User: How can a nanobody grip a surface that mixes acidic side chains, hydrophobic patches and polar backbone groups? That is the problem at this site on phosphoribosylpyrophosphate synthetase from an Acidimicrobiia bacterium.

Target: MTDGSEMETLSAAVARLQAVGYTGNWYAGDDGDLVCEACGAHFEVTTMHVDETVRFEGMSDPADESILYALSTDDGHKGLYSTTFGAEMPAGDVAVIRAIRVNQQ

Starting nanobody: QVQLVESGGGLVQAGGSLRLSCAASGFTVSSYRMYWYRQAPGKEREWVAAISVYGSKTEYADSVKGRFTISRDNAKNTVYLQMNSLKPEDTAVYYCYVQIFLHYWGQGTQVTVSA

Predicted starting complex, target first:
């Protein structure tokens, strides 16, 4: 396996991670936290574990690069956050990505 | 199946207004954070506006703040972008976007602003 981004699609990575318990669909909130789509719960990124990072390139447009994070909390919540990159991004997504990258150092 | 269909684009003179619509199917727009993006020829796609899951907060790129308004009509399952005081630099294909594990984009609607 060369890496998850060359042979693994986003949909395959999502299915694989859901099968091992990462079933939350999380999005960046207005304050730079992650928000659970199903219940509205807010998670502070600085308290989370980044269990896996998978990067993807678009098939037809190099600017379609995206990233998927599998994250968990100490109390057992597991979920997925993904985003795309571009010339500008919402402030919440910028804050979350920055916090994740600090966490990974 | 998640689908997003944009409409309302066209040719408009500088200083004019347009309202874009994004008709959604396969999901409920009030349950997800919804976005507008745009892409001019030869440029990177850029974020324009977002509306929160519970509908109370909107966010805008600096280049459109004060001129564009994102809103939604939950009864019609539709997201709108009201564009006022249009400038030639607003010329682009405008895309509706949502992330539900996967990234879903509409096919886009062309907006052309003439001097």
């Amino acid at each position: 396996m060369t890496d998850g981004s060359e042979m693994e699609t986003l949909s395959a990575a999502v299915a694989r991670l859901q099968a091992v318990g990462y079933t939350g669909n999380w999005y960046a909130g207005d304050d730079g936290d992650l928000v659970c789509e199903a219940c509205g719960a807010h998670f502070e990124v600085t308290t989370m574990h980044v269990d896996e990072t998978v990067r993807f390139e678009g098939m037809s447009d190099p600017a379609d690069e995206s990233i998927l994070y599998a994250l968990s909390t100490d109390d057992g919540h597991k979920g997925l956050y993904s985003t795309t990159f571009g010339a500008e991004m919402p402030a919440g997504d910028v804050a979350v990505i920055r916090a994740i990258r600090v966490n990974q150092q | 199946q998640v689908q997003l269909v944009e409409s309302g684009g066209g040719l408009v003179q500088a200083g004019g207004s347009l309202r874009l619509s994004c008709a959604a199917s396969g999901f409920t727009v009030s349950s997800y954070r919804m976005y507008w993006y745009r892409q001019a020829p030869g440029k990177e796609r850029e974020w324009v506006a977002a509306i929160s899951v519970y509908g109370s907060k909107t966010e805008y790129a600096d280049s459109v703040k004060g001129r564009f308004t994102i809103s939604r009509d939950n009864a019609k399952n539709t997201v709108y972008l009201q564009m006022n005081s249009l400038k030639p630099e607003d010329t682009a294909v405008y895309y509706c976007y949502v992330q539900i594990f996967l990234h879903y984009w509409g096919q886009g609607t062309q907006v052309t602003v003439s001097a």

Advisor: It has to cover the greasy parts while giving buried polar groups partners. Every structure and binding effect here is computed from a predicted interface, not measured. Numbering is sequential along each chain, and substitutions are always in the binder. Each candidate is built on and compared with the template, the best design so far.

User: Give me a call on Y32T+R33K+Y35R: keep, cut, or indifferent?

Advisor: Cut; predicted binding worsens greatly. In the template's CDR1, Y32 hydrogen-bonds to target E37, R33 forms a salt bridge with target D30, and Y35 rests against target P90. The candidate has no reliable placement, so I cannot single out a cause.

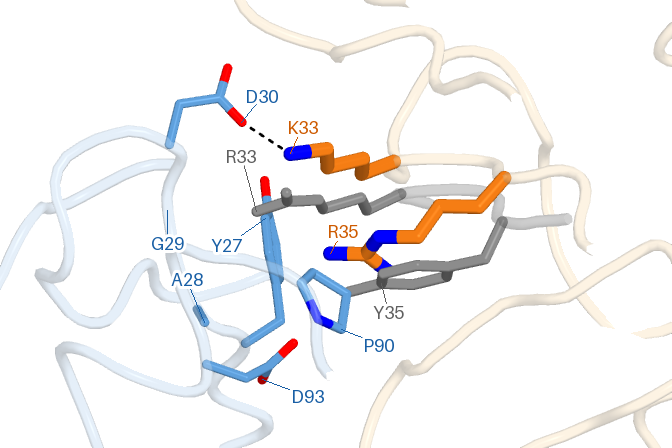
R33K+Y35R near target Y27, D30, P90 and D93, with old side chains gray, new ones orange and target residues blue. Here and below, any dashes link polar atoms that lie close in one sampled model; the text counts only contacts that most of the models share.

User: Could E59Y+Y97R cost the binder some of its grip?

Advisor: Yes, the predicted grip loosens sharply. E59 in CDR2 touches target P90 and hydrogen-bonds to the target's A91 backbone, while Y97 in CDR3 only grazes target T84. Where the replacements sit is uncertain.

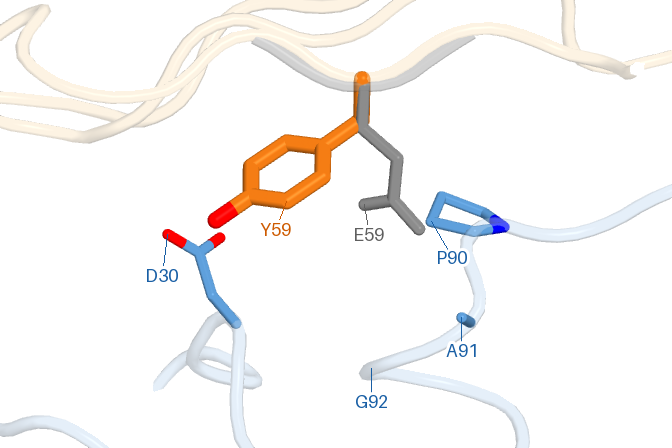
E59Y laid onto the template's pose, near target D30, P90 and A91.

User: Your verdict on E59S+L102V: a help, a hindrance, or neither?

Advisor: Neither, really, as modelled, so the template stays. Serine gives up E59's contacts with target P90 and A91 but removes a negative charge beside target D30, effects that may cancel. In CDR3, valine touches target L10 and S11 as leucine does.

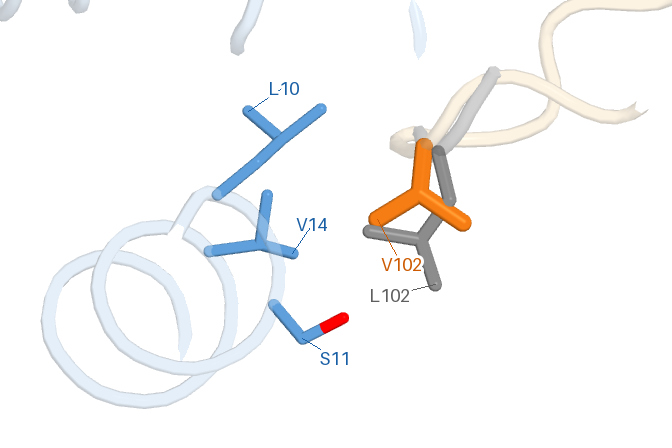
L102V beside target L10, S11 and V14.

User: Keep, cut, or indifferent on S31K+F101W+H103Y?

Advisor: Cut; expected binding is far weaker. S31 only brushes target E37, but F101 nestles among target V14, T23, G24, N25 and L80, and H103 hydrogen-bonds to target S82. Larger rings may not fit, though no dependable pose confirms that.

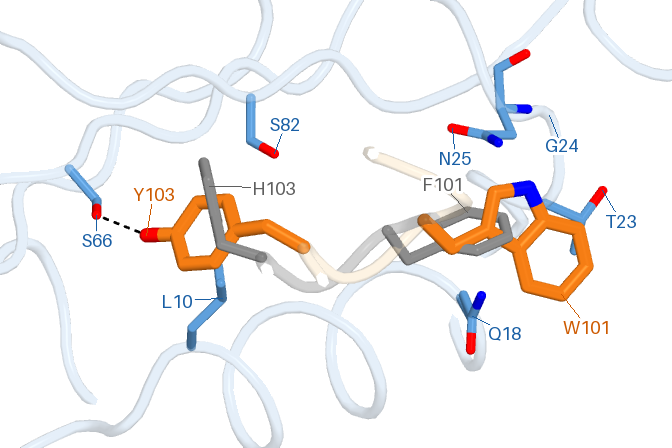
F101W+H103Y among target L10, T23, N25 and S82.

User: Could R33E+K57N+E59Y loosen the hold?

Advisor: Yes, severely, in the prediction. R33 and K57 both meet target D30. Reversing one charge and removing the other plausibly costs attraction to that acid, even with E59's negative charge gone. The new contacts are unresolved.

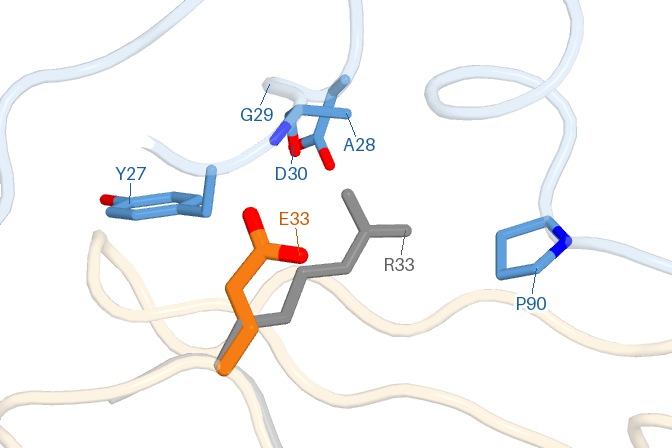
R33E laid onto the template's pose, near target Y27, A28 and D30.

User: Is V53H+Y54F a help, a hindrance, or neither?

Advisor: A predicted help, and this becomes the template. In CDR2, H53 keeps valine's contact with target Y27 and adds a hydrogen bond to the target's E37 backbone. Y54 only skims the surface, whereas F54, lacking the hydroxyl, settles against target Y27, E37, C39 and G40. K57 gains a salt bridge to target D30, while Y32 loses its hydrogen bond to target E37. Either substitution could drive the gain.

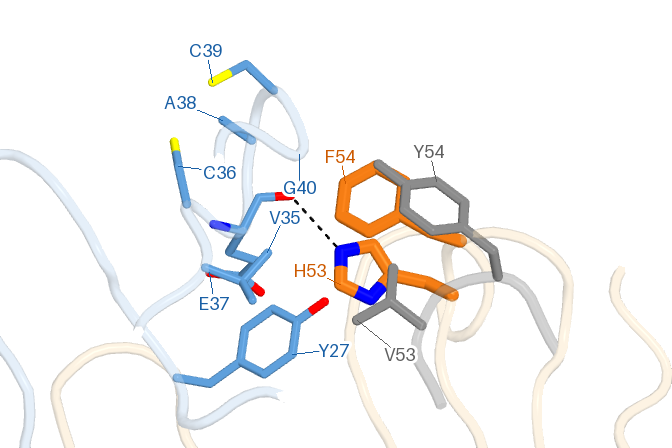
V53H+Y54F beside target Y27, E37, C39 and G40.

User: What's your call on Y32A+F101M?

Advisor: Cut; computed binding falls steeply. Y32 lies against target E37, and F101 occupies the patch around target V14 and L80. Removing both rings probably sacrifices packing, but the candidate cannot be placed reliably.

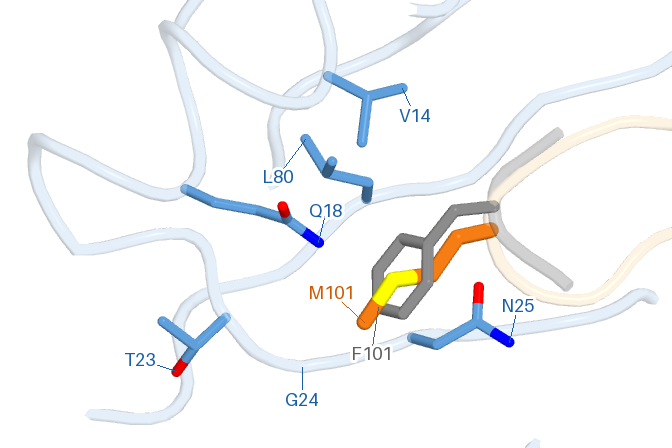
F101M among target V14, T23, N25 and L80.

User: Could S31E+Y35V+F54I cost some grip?

Advisor: Yes, the modelled grip is much looser. The rings touching target P90 and Y27 disappear, and position 31 brings an acid near target E37. Without a trustworthy pose, lost packing and repulsion remain guesses.

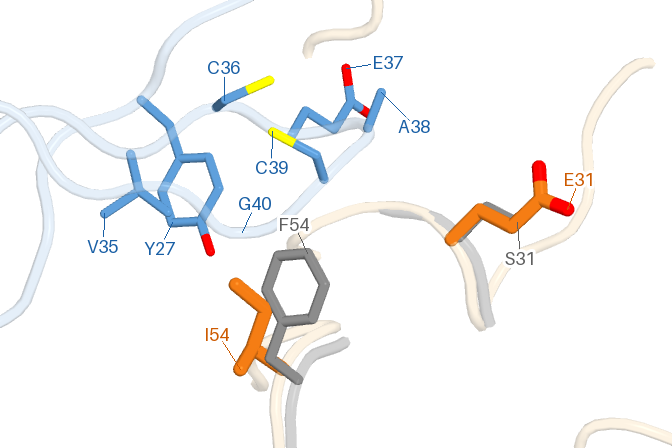
S31E+F54I laid onto the template's pose, near target Y27, E37 and G40.

User: Your verdict on Y32R+H53V+Q99W?

Advisor: A large predicted help, making this the template. Q99 in CDR3 offers a hydrogen bond to target N25. Tryptophan spreads across target N25, Y27, L68, L80, Y81 and S82 and hydrogen-bonds to the target's W26 backbone, while its own backbone bonds to target N25 and Y27. A broad ring with an NH donor seems well suited to these partly greasy strands.

R32 turns tyrosine's contact with target E37 into a salt bridge and hydrogen-bonds to target Y27. The restored V53 trades target E37 for target V35. Elsewhere, R33 and Y35 engage target D93 and framework Y37 bonds to target T84, while framework contacts with target A87 disappear. No substitution can take the credit alone.

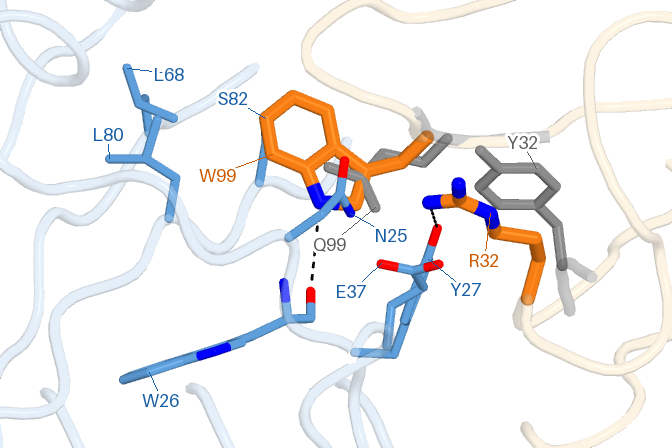
Y32R+Q99W among target N25, W26, Y27, E37 and L80.

User: Keep, cut, or indifferent on Y35F+F54M?

Advisor: Cut; predicted binding worsens greatly. F35 still touches target P90 but lacks the hydroxyl that bonds to target D93. M54 loses phenylalanine's contact with target G40 and finds no steady replacement, and R32 lets go of target Y27. Any of these losses may contribute.

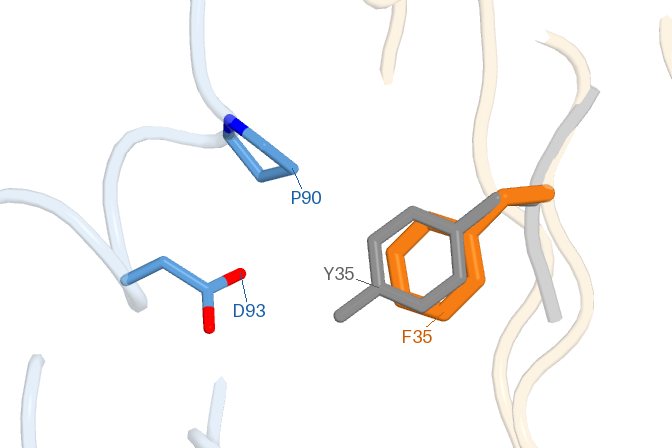
Y35F beside target P90 and D93.

User: Could R33S+L102M weaken the grip?

Advisor: Yes, the expected grip slackens drastically. R33 lies against target Y27 and A28 and pairs with target D93, while L102 touches target L10 and S11. Short, neutral serine cannot make that salt bridge, a plausible cause, though the candidate's pose is uncertain.

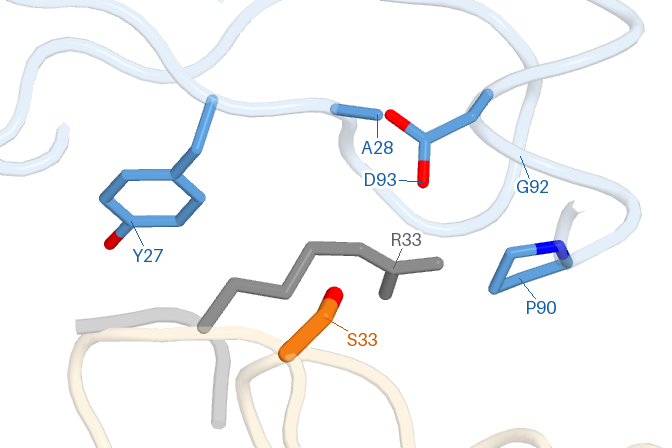
R33S near target Y27, A28 and D93.

User: Does W99R+H103R help, hinder, or neither?

Advisor: It is predicted to hinder badly. W99 covers target L68 and L80, and H103 meets target L10 and S82. Flexible, charged arginines probably suit that surface less than rings do, but no convincing pose emerges.

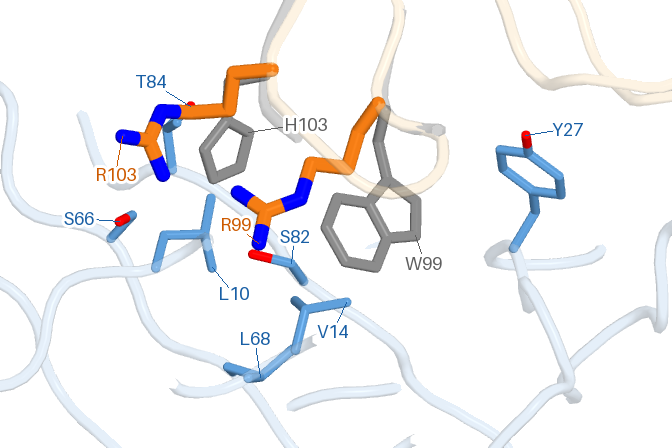
W99R+H103R laid onto the template's pose, near target L10, Y27, L68 and S82.

User: Give me a call on S31D+Y97F+L102Y.

Advisor: Cut; modelled binding is far poorer. D31 gains a backbone hydrogen bond to target Y27, but R32 and R33 lose contact with that ring. F97 loses a faint touch on target T84, and Y102 only skims target L10 and S11, perhaps being too bulky for leucine's place.

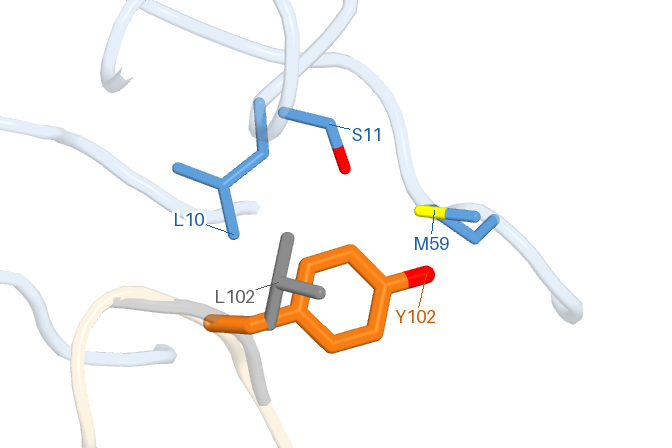
L102Y beside target L10, S11 and M59.

User: Could Y35R+A50D+F54E cost some hold?

Advisor: Yes, the computed hold loosens, though not drastically. Positions 35 and 50 still touch target P90. R35 replaces tyrosine's hydrogen bond to target D93 with a salt bridge, while R33 switches from that acid to target D30. E54 trades packing on target G40 for a probably repulsive spot near target D30.

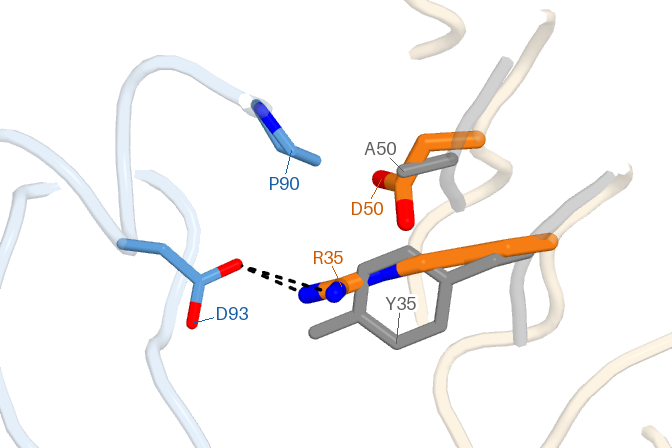
Y35R+A50D beside target P90 and D93.

User: Your verdict on S31Q+F54S+H103R?

Advisor: A major hindrance, by prediction. Position 31 stays peripheral, and S54 loses the contact with target G40. R103 still touches target L10 but hydrogen-bonds to the target's D64 backbone instead of target S82. W99 loses its backbone bond to target N25 and L102 leaves target L10, suggesting that CDR3 sits less snugly.

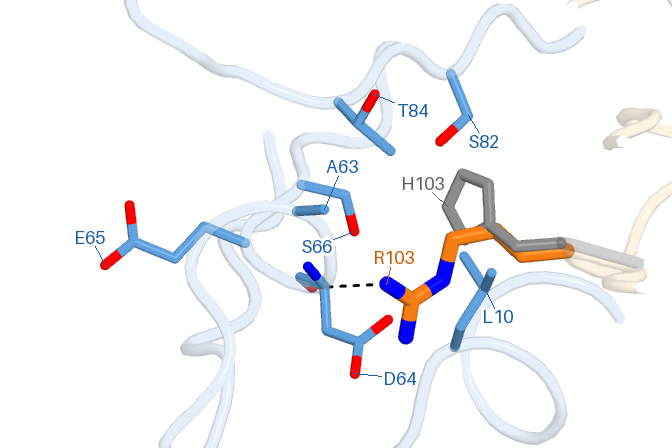
H103R near target L10, D64 and S82.

User: Keep, cut, or indifferent on R32Q+V53I?

Advisor: Cut; predicted binding drops sharply. Neutral glutamine cannot reproduce R32's salt bridge to target E37, and isoleucine adds bulk where V53 meets target Y27 and V35. The pose is too uncertain to show which matters.

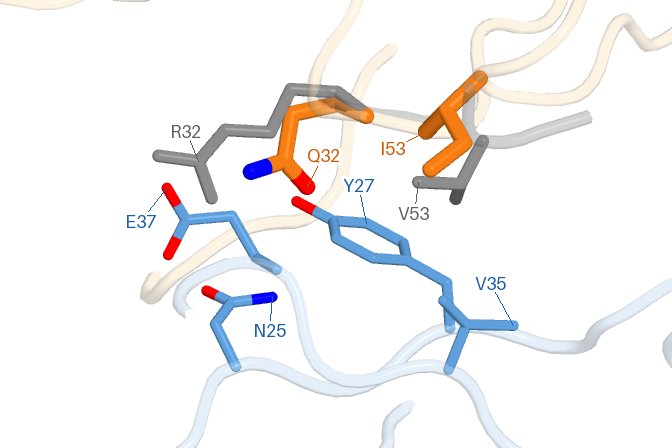
R32Q+V53I laid onto the template's pose, near target Y27, V35 and E37.

User: Which design comes out best overall?

Advisor: The one carrying Y32R+Y54F+Q99W, with position 53 back at valine. It is predicted to bind far better than the start, with a confidently modelled interface.

Final nanobody: QVQLVESGGGLVQAGGSLRLSCAASGFTVSSRRMYWYRQAPGKEREWVAAISVFGSKTEYADSVKGRFTISRDNAKNTVYLQMNSLKPEDTAVYYCYVWIFLHYWGQGTQVTVSA

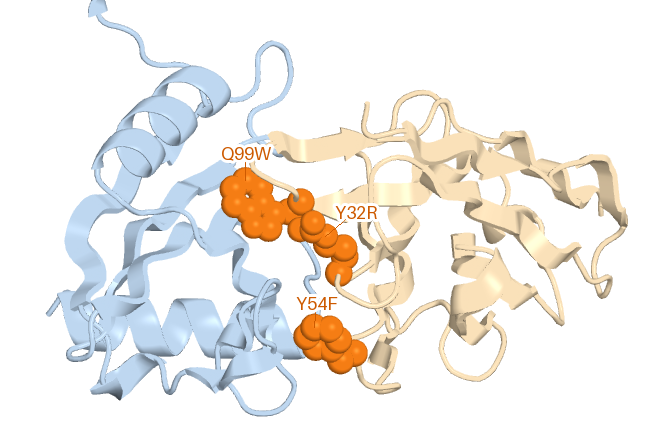
The whole final complex, with the target pale blue, the binder pale orange and the side chains changed by Y32R+Y54F+Q99W as orange spheres.

User: So what does this target want from a binder?

Advisor: The predictions favor rings in CDR3: W99 over target L68 and L80, F101 near target V14, and H103 bonding to target S82. Position 102 appears to suit a modest aliphatic side chain, leucine or valine, against target L10.

In CDR1, they favor partners for the target's acids: R32 for target E37, and R33 and the Y35 hydroxyl for target D93. In CDR2, they favor V53 against target Y27 and V35, and F54 against target G40.

They disfavor candidates that strip those positive charges, add acids near target D30 or E37, or replace the final design's contacting rings with small, flexible or charged side chains. Because the substitutions come in groups, each single-position preference remains an inference.